Antibody edits at a helix and strand surface of a STAS domain

A tryptophan on a helix, flanked by small residues and charged side chains, marks the site studied here on a STAS domain-containing protein from Streptomycetaceae. The binder is an antibody Fv. All structures are computed, so every effect on binding is a prediction rather than a measurement.

Target sequence: MSMQWDFERHGEAGVLRLSGFLGERSAQRFQGAFDWALARCTGPVVIDMSALAGCSRDGEAAIAHAAGRLPAGRGPLLLCGPTAEVADLLHTCEALHLVRVVPDLATALAAGDGPA

Starting design: VH: QVQLQESGPGLVKPSETLSLTCTVSGGATVADILFWGWIRQPPGKGLEWIGSILYGVGTYYNPSLKSRVTISVDTSKNQFSLKMNSMTAADTAVYYCARLAVIEISPNTWRYSTYFDYWGQGTLVTVSS VL: QSALTQPPSVSGAPGQRVAISCTGSSANIGDDYDVHWYQQLPRTAPKLLIYGNSNRPSGVPDRFSGSQSGTSASLVITGLQPEDEADYFCQSEEGGFTSVVFGTGTKVTVL

Structure prediction before any mutation:
Amino acid sequence: MSMQWDFERHGEAGVLRLSGFLGERSAQRFQGAFDWALARCTGPVVIDMSALAGCSRDGEAAIAHAAGRLPAGRGPLLLCGPTAEVADLLHTCEALHLVRVVPDLATALAAGDGPA
Amino acid sequence: QVQLQESGPGLVKPSETLSLTCTVSGGATVADILFWGWIRQPPGKGLEWIGSILYGVGTYYNPSLKSRVTISVDTSKNQFSLKMNSMTAADTAVYYCARLAVIEISPNTWRYSTYFDYWGQGTLVTVSS
Amino acid sequence: QSALTQPPSVSGAPGQRVAISCTGSSANIGDDYDVHWYQQLPRTAPKLLIYGNSNRPSGVPDRFSGSQSGTSASLVITGLQPEDEADYFCQSEEGGFTSVVFGTGTKVTVL
Repeated sequence: MSMQWDFERHGEAGVLRLSGFLGERSAQRFQGAFDWALARCTGPVVIDMSALAGCSRDGEAAIAHAAGRLPAGRGPLLLCGPTAEVADLLHTCEALHLVRVVPDLATALAAGDGPA
Repeated sequence: QVQLQESGPGLVKPSETLSLTCTVSGGATVADILFWGWIRQPPGKGLEWIGSILYGVGTYYNPSLKSRVTISVDTSKNQFSLKMNSMTAADTAVYYCARLAVIEISPNTWRYSTYFDYWGQGTLVTVSS
Repeated sequence: QSALTQPPSVSGAPGQRVAISCTGSSANIGDDYDVHWYQQLPRTAPKLLIYGNSNRPSGVPDRFSGSQSGTSASLVITGLQPEDEADYFCQSEEGGFTSVVFGTGTKVTVL
């Protein structure tokens, strides 16, 4: 079960949509996708997990690493649409302060449109 | 009309450091949101990716070469460069700089897949006493 | 770091069809990475021929076509012409753009 991704700009924000499984085998692919997202937008980055079938501890570590690389002023890394199991995994993460989990993409994009 | 031009020494002594520079012109800048890369080809042999740089984000190297390679950008000269330490006769090759692109699915939507859309003409580097 | 395997050479008469295979693994082509193809005429730099498995850039004749299935890809040249005599390389990725892999190369000879 491979991880796949695509990326779309929404104004200054970027949306990285994931599908498949995020784990040890796909962590490097995720890193590349996140680097693309950093390069192609100037505002918040949203990871849309709504099509992601699963995420291991190695996948969580990859997300935490990416969150630590997000420049100051682009806000916390926004994660939307995780399954309950993935959301529970994220709540036990030491880097929880670097991410914000929201229920869906519309909420994530509204959160990224904070005060000017 | 993106143009890439390699420059640097054609002869390097064993154990010395190779330094090559790629000058970007034709309406492109090294600060463009694209990858810039180095590839080499020993005479009569195949292509070997050395590494790439995504300006402002990161550098990526062939694992077999990583310990002795550095790729960097000089925005003031619109150039990117390759530095390779500890050269040996096995490093004799034509060295190419190139631009990498990512497939755009639709306006503002990209799918990850990178390819080399523009290449320099190549420069032969010989490692010999 | 693995290479993609290609036959060392293929040949055909003018007007014939030749096919060049590019065999990868579950770490690259089999992990849904696209395959790209380059043509290298004698003593010149490589030139992009096919990208994204099957797309032709402007200026590439439609006698060149690409396809991908499973862990392998194929470049097909129909109506082979003398100017098609060159080396051909496939290229894919492992772990995204964090690792680029080239095929071993195929020399096409026009008889």

Heavy and light chain residues carry the prefixes H: and L:, target residues carry none, and numbering is sequential along each chain. Initially, CDR-H3 lies along the target strand from W5 to R9 and reaches the helical tryptophan, W36. CDR-H1 and CDR-H2 meet the helix between D35 and R40, while the light chain contacts S2, Q4, Q28, R29 and G32. Each variant is compared with the parent sequence, meaning the best design so far.

With H:N108G + L:D31N, predicted affinity falls. In the parent sequence, H:N108 in CDR-H3 pairs its backbone with R9, and L:D31 in CDR-L1 forms a salt bridge with R29 and a hydrogen bond to S2. The variant has no reliable modelled placement. A looser loop or the lost negative charge could be responsible.

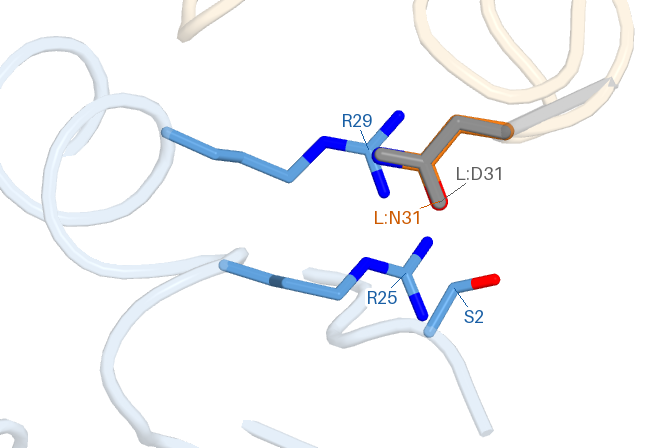
L:D31N overlaid on the earlier pose near S2, R25 and R29, with the old side chain gray, the new one orange and target residues blue. Here and below, any dashes link polar atoms that lie close in one sampled model; the discussion ignores those that don't recur across predictions.

H:L54Q, in CDR-H2, is predicted to diminish binding. The leucine rests against D35 and A39, and the position of the variant on the target is uncertain. A polar amide is plausibly a poorer partner for the methyl group of A39.

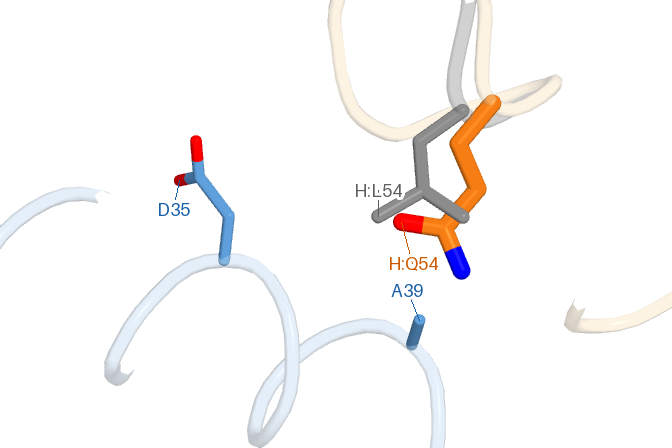
H:L54Q overlaid on the earlier pose, with D35 and A39.

Predicted affinity falls for H:W110Y + L:G95N. H:W110 in CDR-H3 pairs with the backbone of F7 and lies against F7, R9, W36 and R40, bridging strand and helix. L:G95 in CDR-L3 only grazes Q28. No dependable complex emerges; the smaller ring is a likely cause, although the edits are not separated.

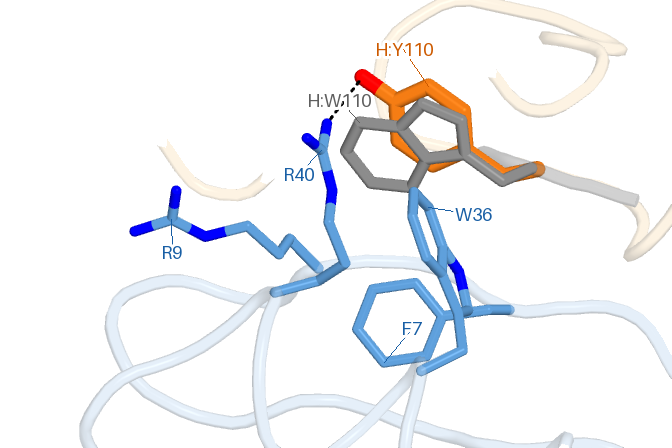
H:W110Y with F7, R9, W36 and R40.

L:S26R leaves predicted affinity about level and is not kept. This CDR-L1 serine makes no consistent contact, and the arginine merely brushes R25, suggesting a position too peripheral to matter much.

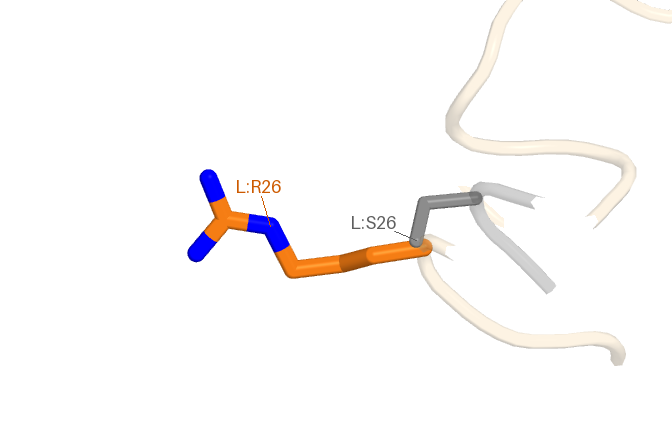
L:S26R, with no target residue near enough to draw.

H:T109N, in CDR-H3, is predicted to diminish binding. The threonine has only marginal contact with F7, E8 and R17, and the variant cannot be placed with confidence, so contacts do not explain the result. A beta-branched residue may help keep this segment extended.

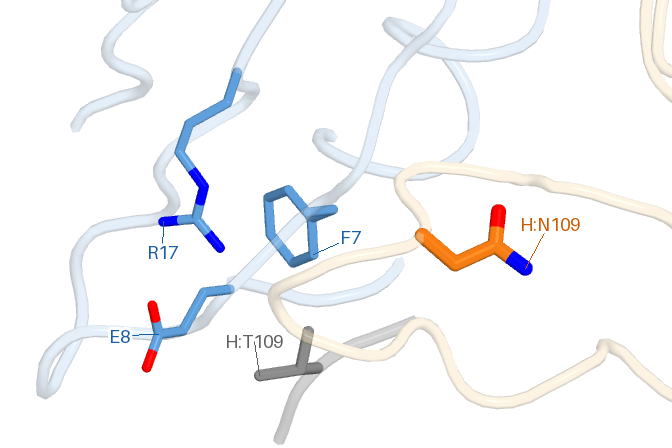
H:T109N overlaid on the earlier pose, with F7, E8 and R17.

With H:N108K, predicted affinity falls. The asparagine lies against R9, and no trustworthy geometry is available for its replacement. Lysine would bring a positive charge beside that arginine, which could disturb the backbone pairing there.

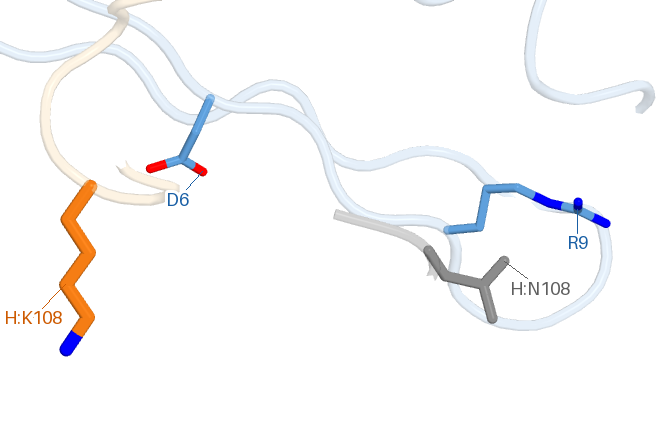
H:N108K overlaid on the earlier pose, with D6 and R9.

H:L54T + H:W110N is predicted to diminish binding. Both edits substitute smaller, more polar side chains, one facing D35 and A39 and the other between F7 and W36. The binding mode is unresolved, but either edit could remove useful nonpolar contact.

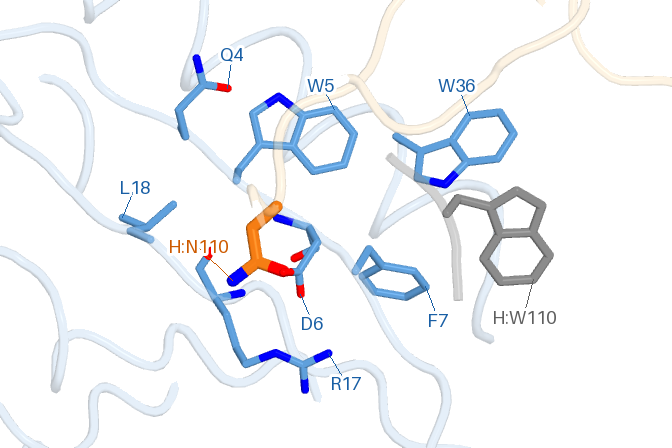
H:W110N overlaid on the earlier pose, with target residues including W5, F7 and W36.

For H:V102P + L:D31E, predicted affinity falls. H:V102 in CDR-H3 touches W36 in the parent sequence, and proline could distort that loop. Glutamate keeps the charge of L:D31 but may reach too far to suit S2 and R29. Without a reliable model of the complex, both explanations remain tentative.

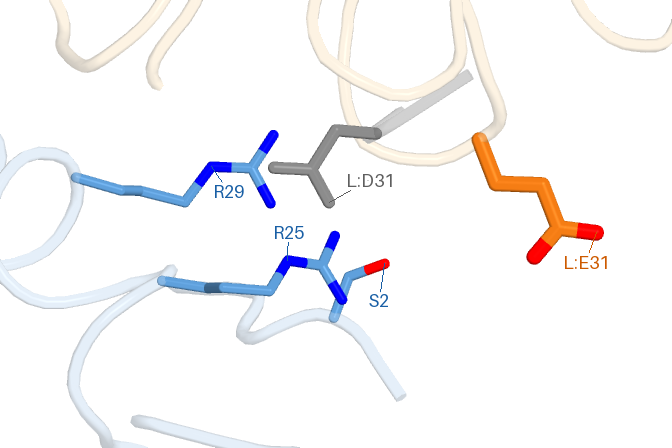
L:D31E overlaid on the earlier pose, with S2, R25 and R29.

H:W110V alone is predicted to diminish binding. The variant settles into no convincing arrangement, and here the loss belongs to this position alone. Valine is hydrophobic but probably too short to span F7, R9, W36 and R40 as the indole ring does.

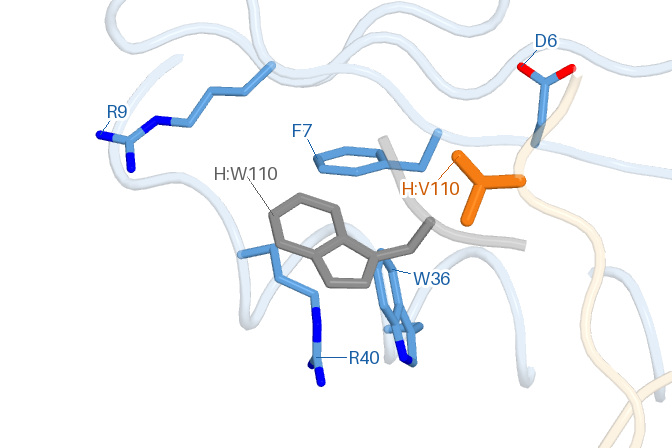
H:W110V with D6, F7, R9, W36 and R40.

Predicted affinity falls with H:L54M. Methionine preserves the nonpolar character facing D35 and A39, yet the variant has no well-defined placement. Together with the glutamine result, this suggests that the compact, branched shape of leucine matters beyond its hydrophobicity.

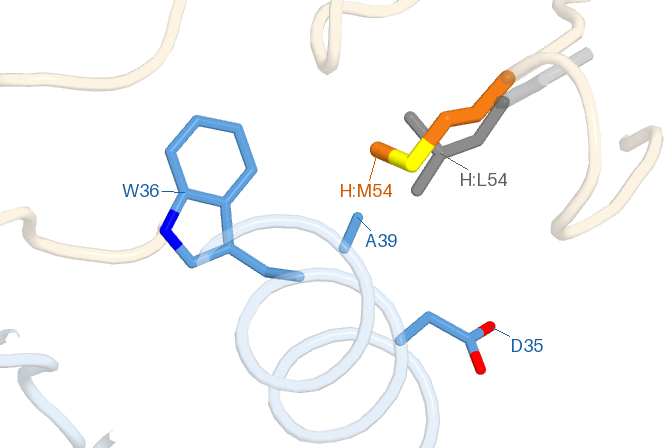
H:L54M with D35, W36 and A39.

With H:Y112S, predicted affinity rises sharply, and the variant becomes the parent sequence. The CDR-H3 tyrosine simply leans on W5. Serine keeps that contact while adding backbone pairing and further hydrogen bonding with W5. Elsewhere, H:L54 now reaches W36 and H:T109 meets E8. Removing the bulky ring seems to let the loop settle closer along the target strand, extending the pairing already made at F7 and R9.

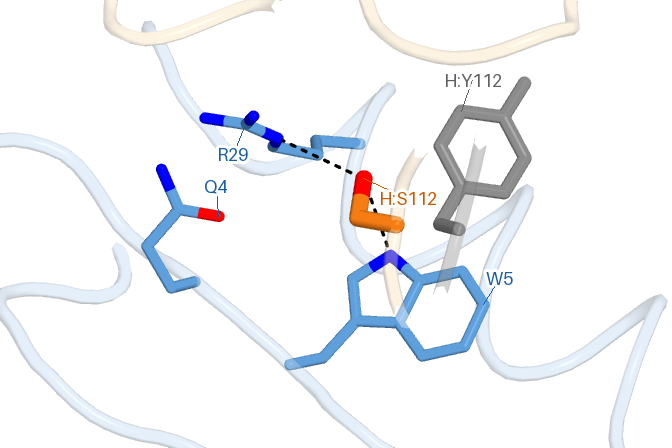
H:Y112S with Q4, W5 and R29.

H:N108L + H:R111K is predicted to diminish binding greatly. Leucine retains backbone pairing and packing with R9 but loses the additional hydrogen bond that asparagine makes. In the same loop, H:R111 skims W5 and D6, and lysine skims only W5. H:F35 gains contact with W36, but the recent contacts of H:L54 and H:T109 disappear, as does a salt bridge from L:D31 to R25. The lost amide may contribute, though neither edit is isolated.

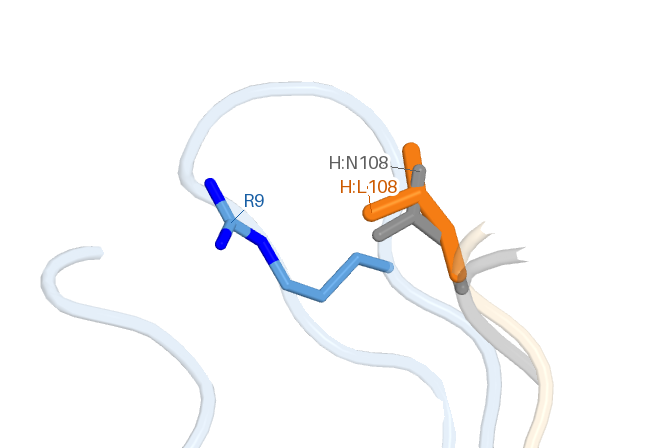
H:N108L with R9.

Predicted affinity falls steeply for H:W110F + L:Y33L. Phenylalanine touches W5, F7 and W36 but gives up R40 and the backbone pairing with F7, and H:N108 loses its pairing and packing with R9. In CDR-L1, leucine rests on R29 as the tyrosine does. New contacts from H:T109 to D6 and L:D32 to Q4 evidently do not compensate for what looks like CDR-H3 slipping along the strand.

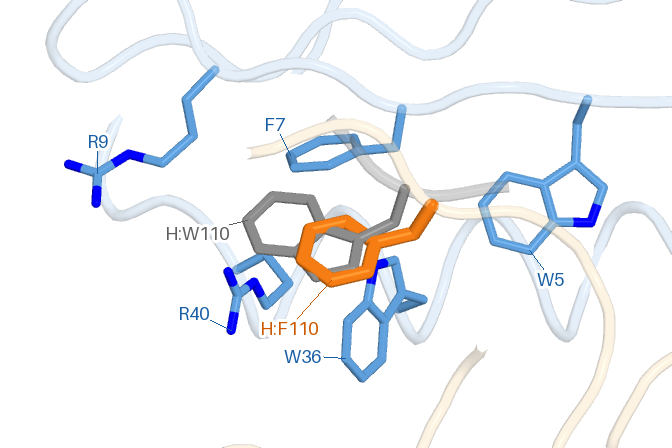
H:W110F with W5, F7, R9, W36 and R40.

H:W36L + H:R111T is predicted to boost binding, and both edits join H:Y112S in the parent sequence. Threonine replaces the glancing contacts of arginine with a hydrogen bond to the backbone of W5. H:W36 in CDR-H1, distinct from target W36, has no consistent target contact before or after the edit. Nearby H:L34, however, now lies against W36 and R40, while L:T98 loses packing with Q28. The gain could reflect the new hydrogen bond, a shift of CDR-H1, or both.

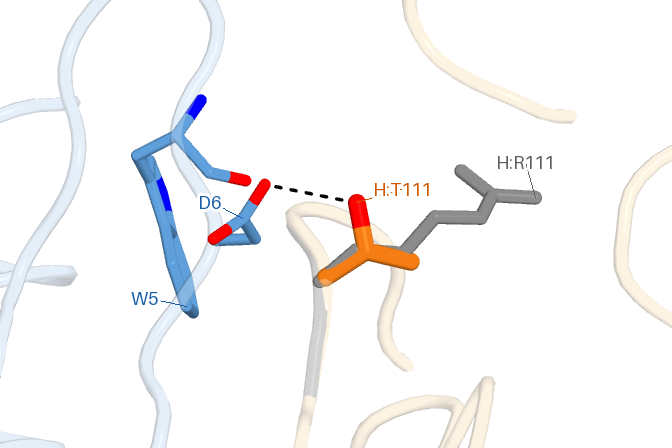
H:R111T with W5 and D6.

With H:W110V + L:G95N, predicted affinity falls by a wide margin. Valine keeps the backbone pairing with F7, but its packing shrinks to W36 alone, and the light chain asparagine only grazes Q28. Packing of H:N108 on R9 is lost, along with a hydrogen bond from H:S112 to W5 and another from L:D32 to Q4. This agrees with the earlier result for valine alone and suggests an underfilled space between strand and helix.

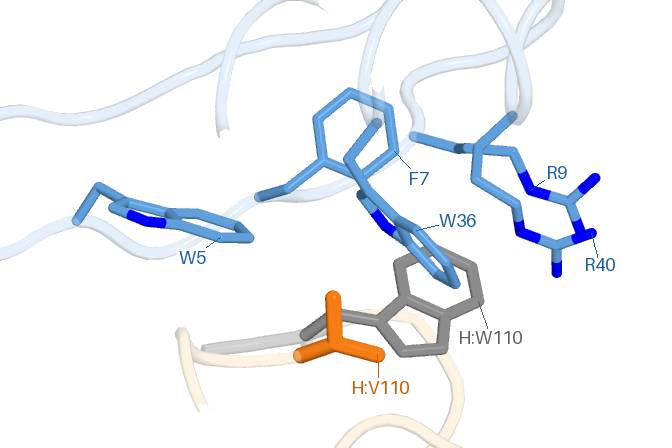
H:W110V with W5, F7, R9, W36 and R40.

Predicted affinity is essentially unchanged by L:S26G + L:G96D, so neither edit is carried forward. The first removes only a faint contact with R25. In CDR-L3, where glycine just brushes R29, aspartate hydrogen bonds to W5 and sits against W5, R29 and G32. H:T111 and L:F97 gain contact with D6 and D35, respectively, but H:S112 loses its hydrogen bonds to W5 and L:D32 its bond to Q4. Gains and losses appear to cancel.

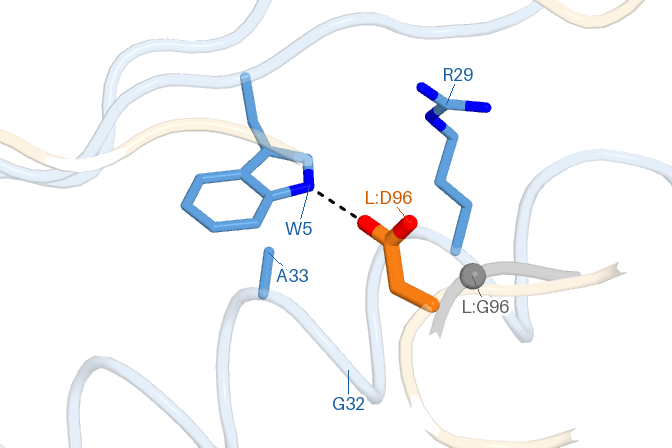
L:G96D with W5, R29, G32 and A33.

H:S112G + L:D32P holds predicted affinity roughly steady and is not adopted. Glycine gives up the hydrogen bonds to W5 and hardly reaches W5 or R29. Proline in CDR-L1 trades a backbone hydrogen bond to Q4 for packing against S2 and R29. L:D31 gains a hydrogen bond to Q4 but loses its backbone bond to R29, and L:Y33 no longer rests on R29. Unless proline is compensating, the tolerance of glycine suggests that small size explains much of the advantage of serine over tyrosine.

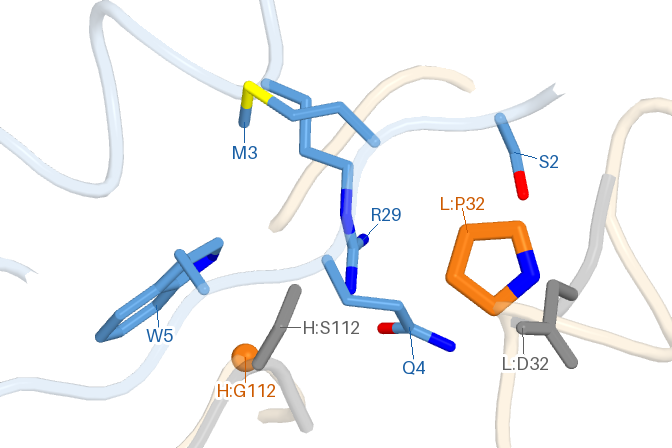
L:D32P and H:S112G with S2, M3, Q4, W5 and R29.

The best design overall carries H:W36L + H:R111T + H:Y112S, with the light chain unchanged. Its predicted affinity is far above that of the starting design, and its interface is modelled with confidence.

Final design: VH: QVQLQESGPGLVKPSETLSLTCTVSGGATVADILFLGWIRQPPGKGLEWIGSILYGVGTYYNPSLKSRVTISVDTSKNQFSLKMNSMTAADTAVYYCARLAVIEISPNTWTSSTYFDYWGQGTLVTVSS VL: QSALTQPPSVSGAPGQRVAISCTGSSANIGDDYDVHWYQQLPRTAPKLLIYGNSNRPSGVPDRFSGSQSGTSASLVITGLQPEDEADYFCQSEEGGFTSVVFGTGTKVTVL

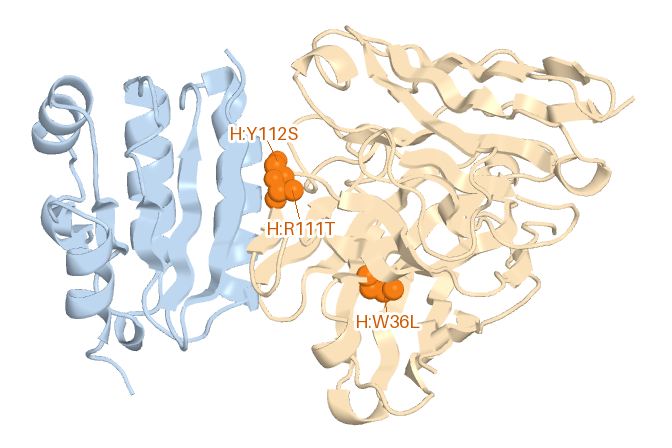
The final complex, with the target pale blue, the binder pale orange and side chains that differ from the start as orange spheres.

Against this target, the predictions favor a CDR-H3 that pairs its backbone with W5, F7 and R9. They favor tryptophan at H:110 to span the strand and the helix at W36 and R40, asparagine at H:108 beside R9, threonine at H:109 beside E8, and a small residue such as serine at H:112. Threonine at H:111 and leucine at H:36 are supported only as a pair.

On the helix, the preferred model places branched, nonpolar side chains at H:34, H:54, H:57 and H:102 around W36 and A39, with L:F97 against G32 and W36. H:Y60 hydrogen bonds to D35, L:Y33 to R29 and L:T98 to Q28, while the short acidic side chain of L:D31 pairs with R25 and R29. Of these positions, only H:54 is tested alone. The predictions argue against shrinking H:W110, restoring a bulky ring at H:112, placing lysine beside R9, or exchanging H:L54 for a longer, more flexible side chain.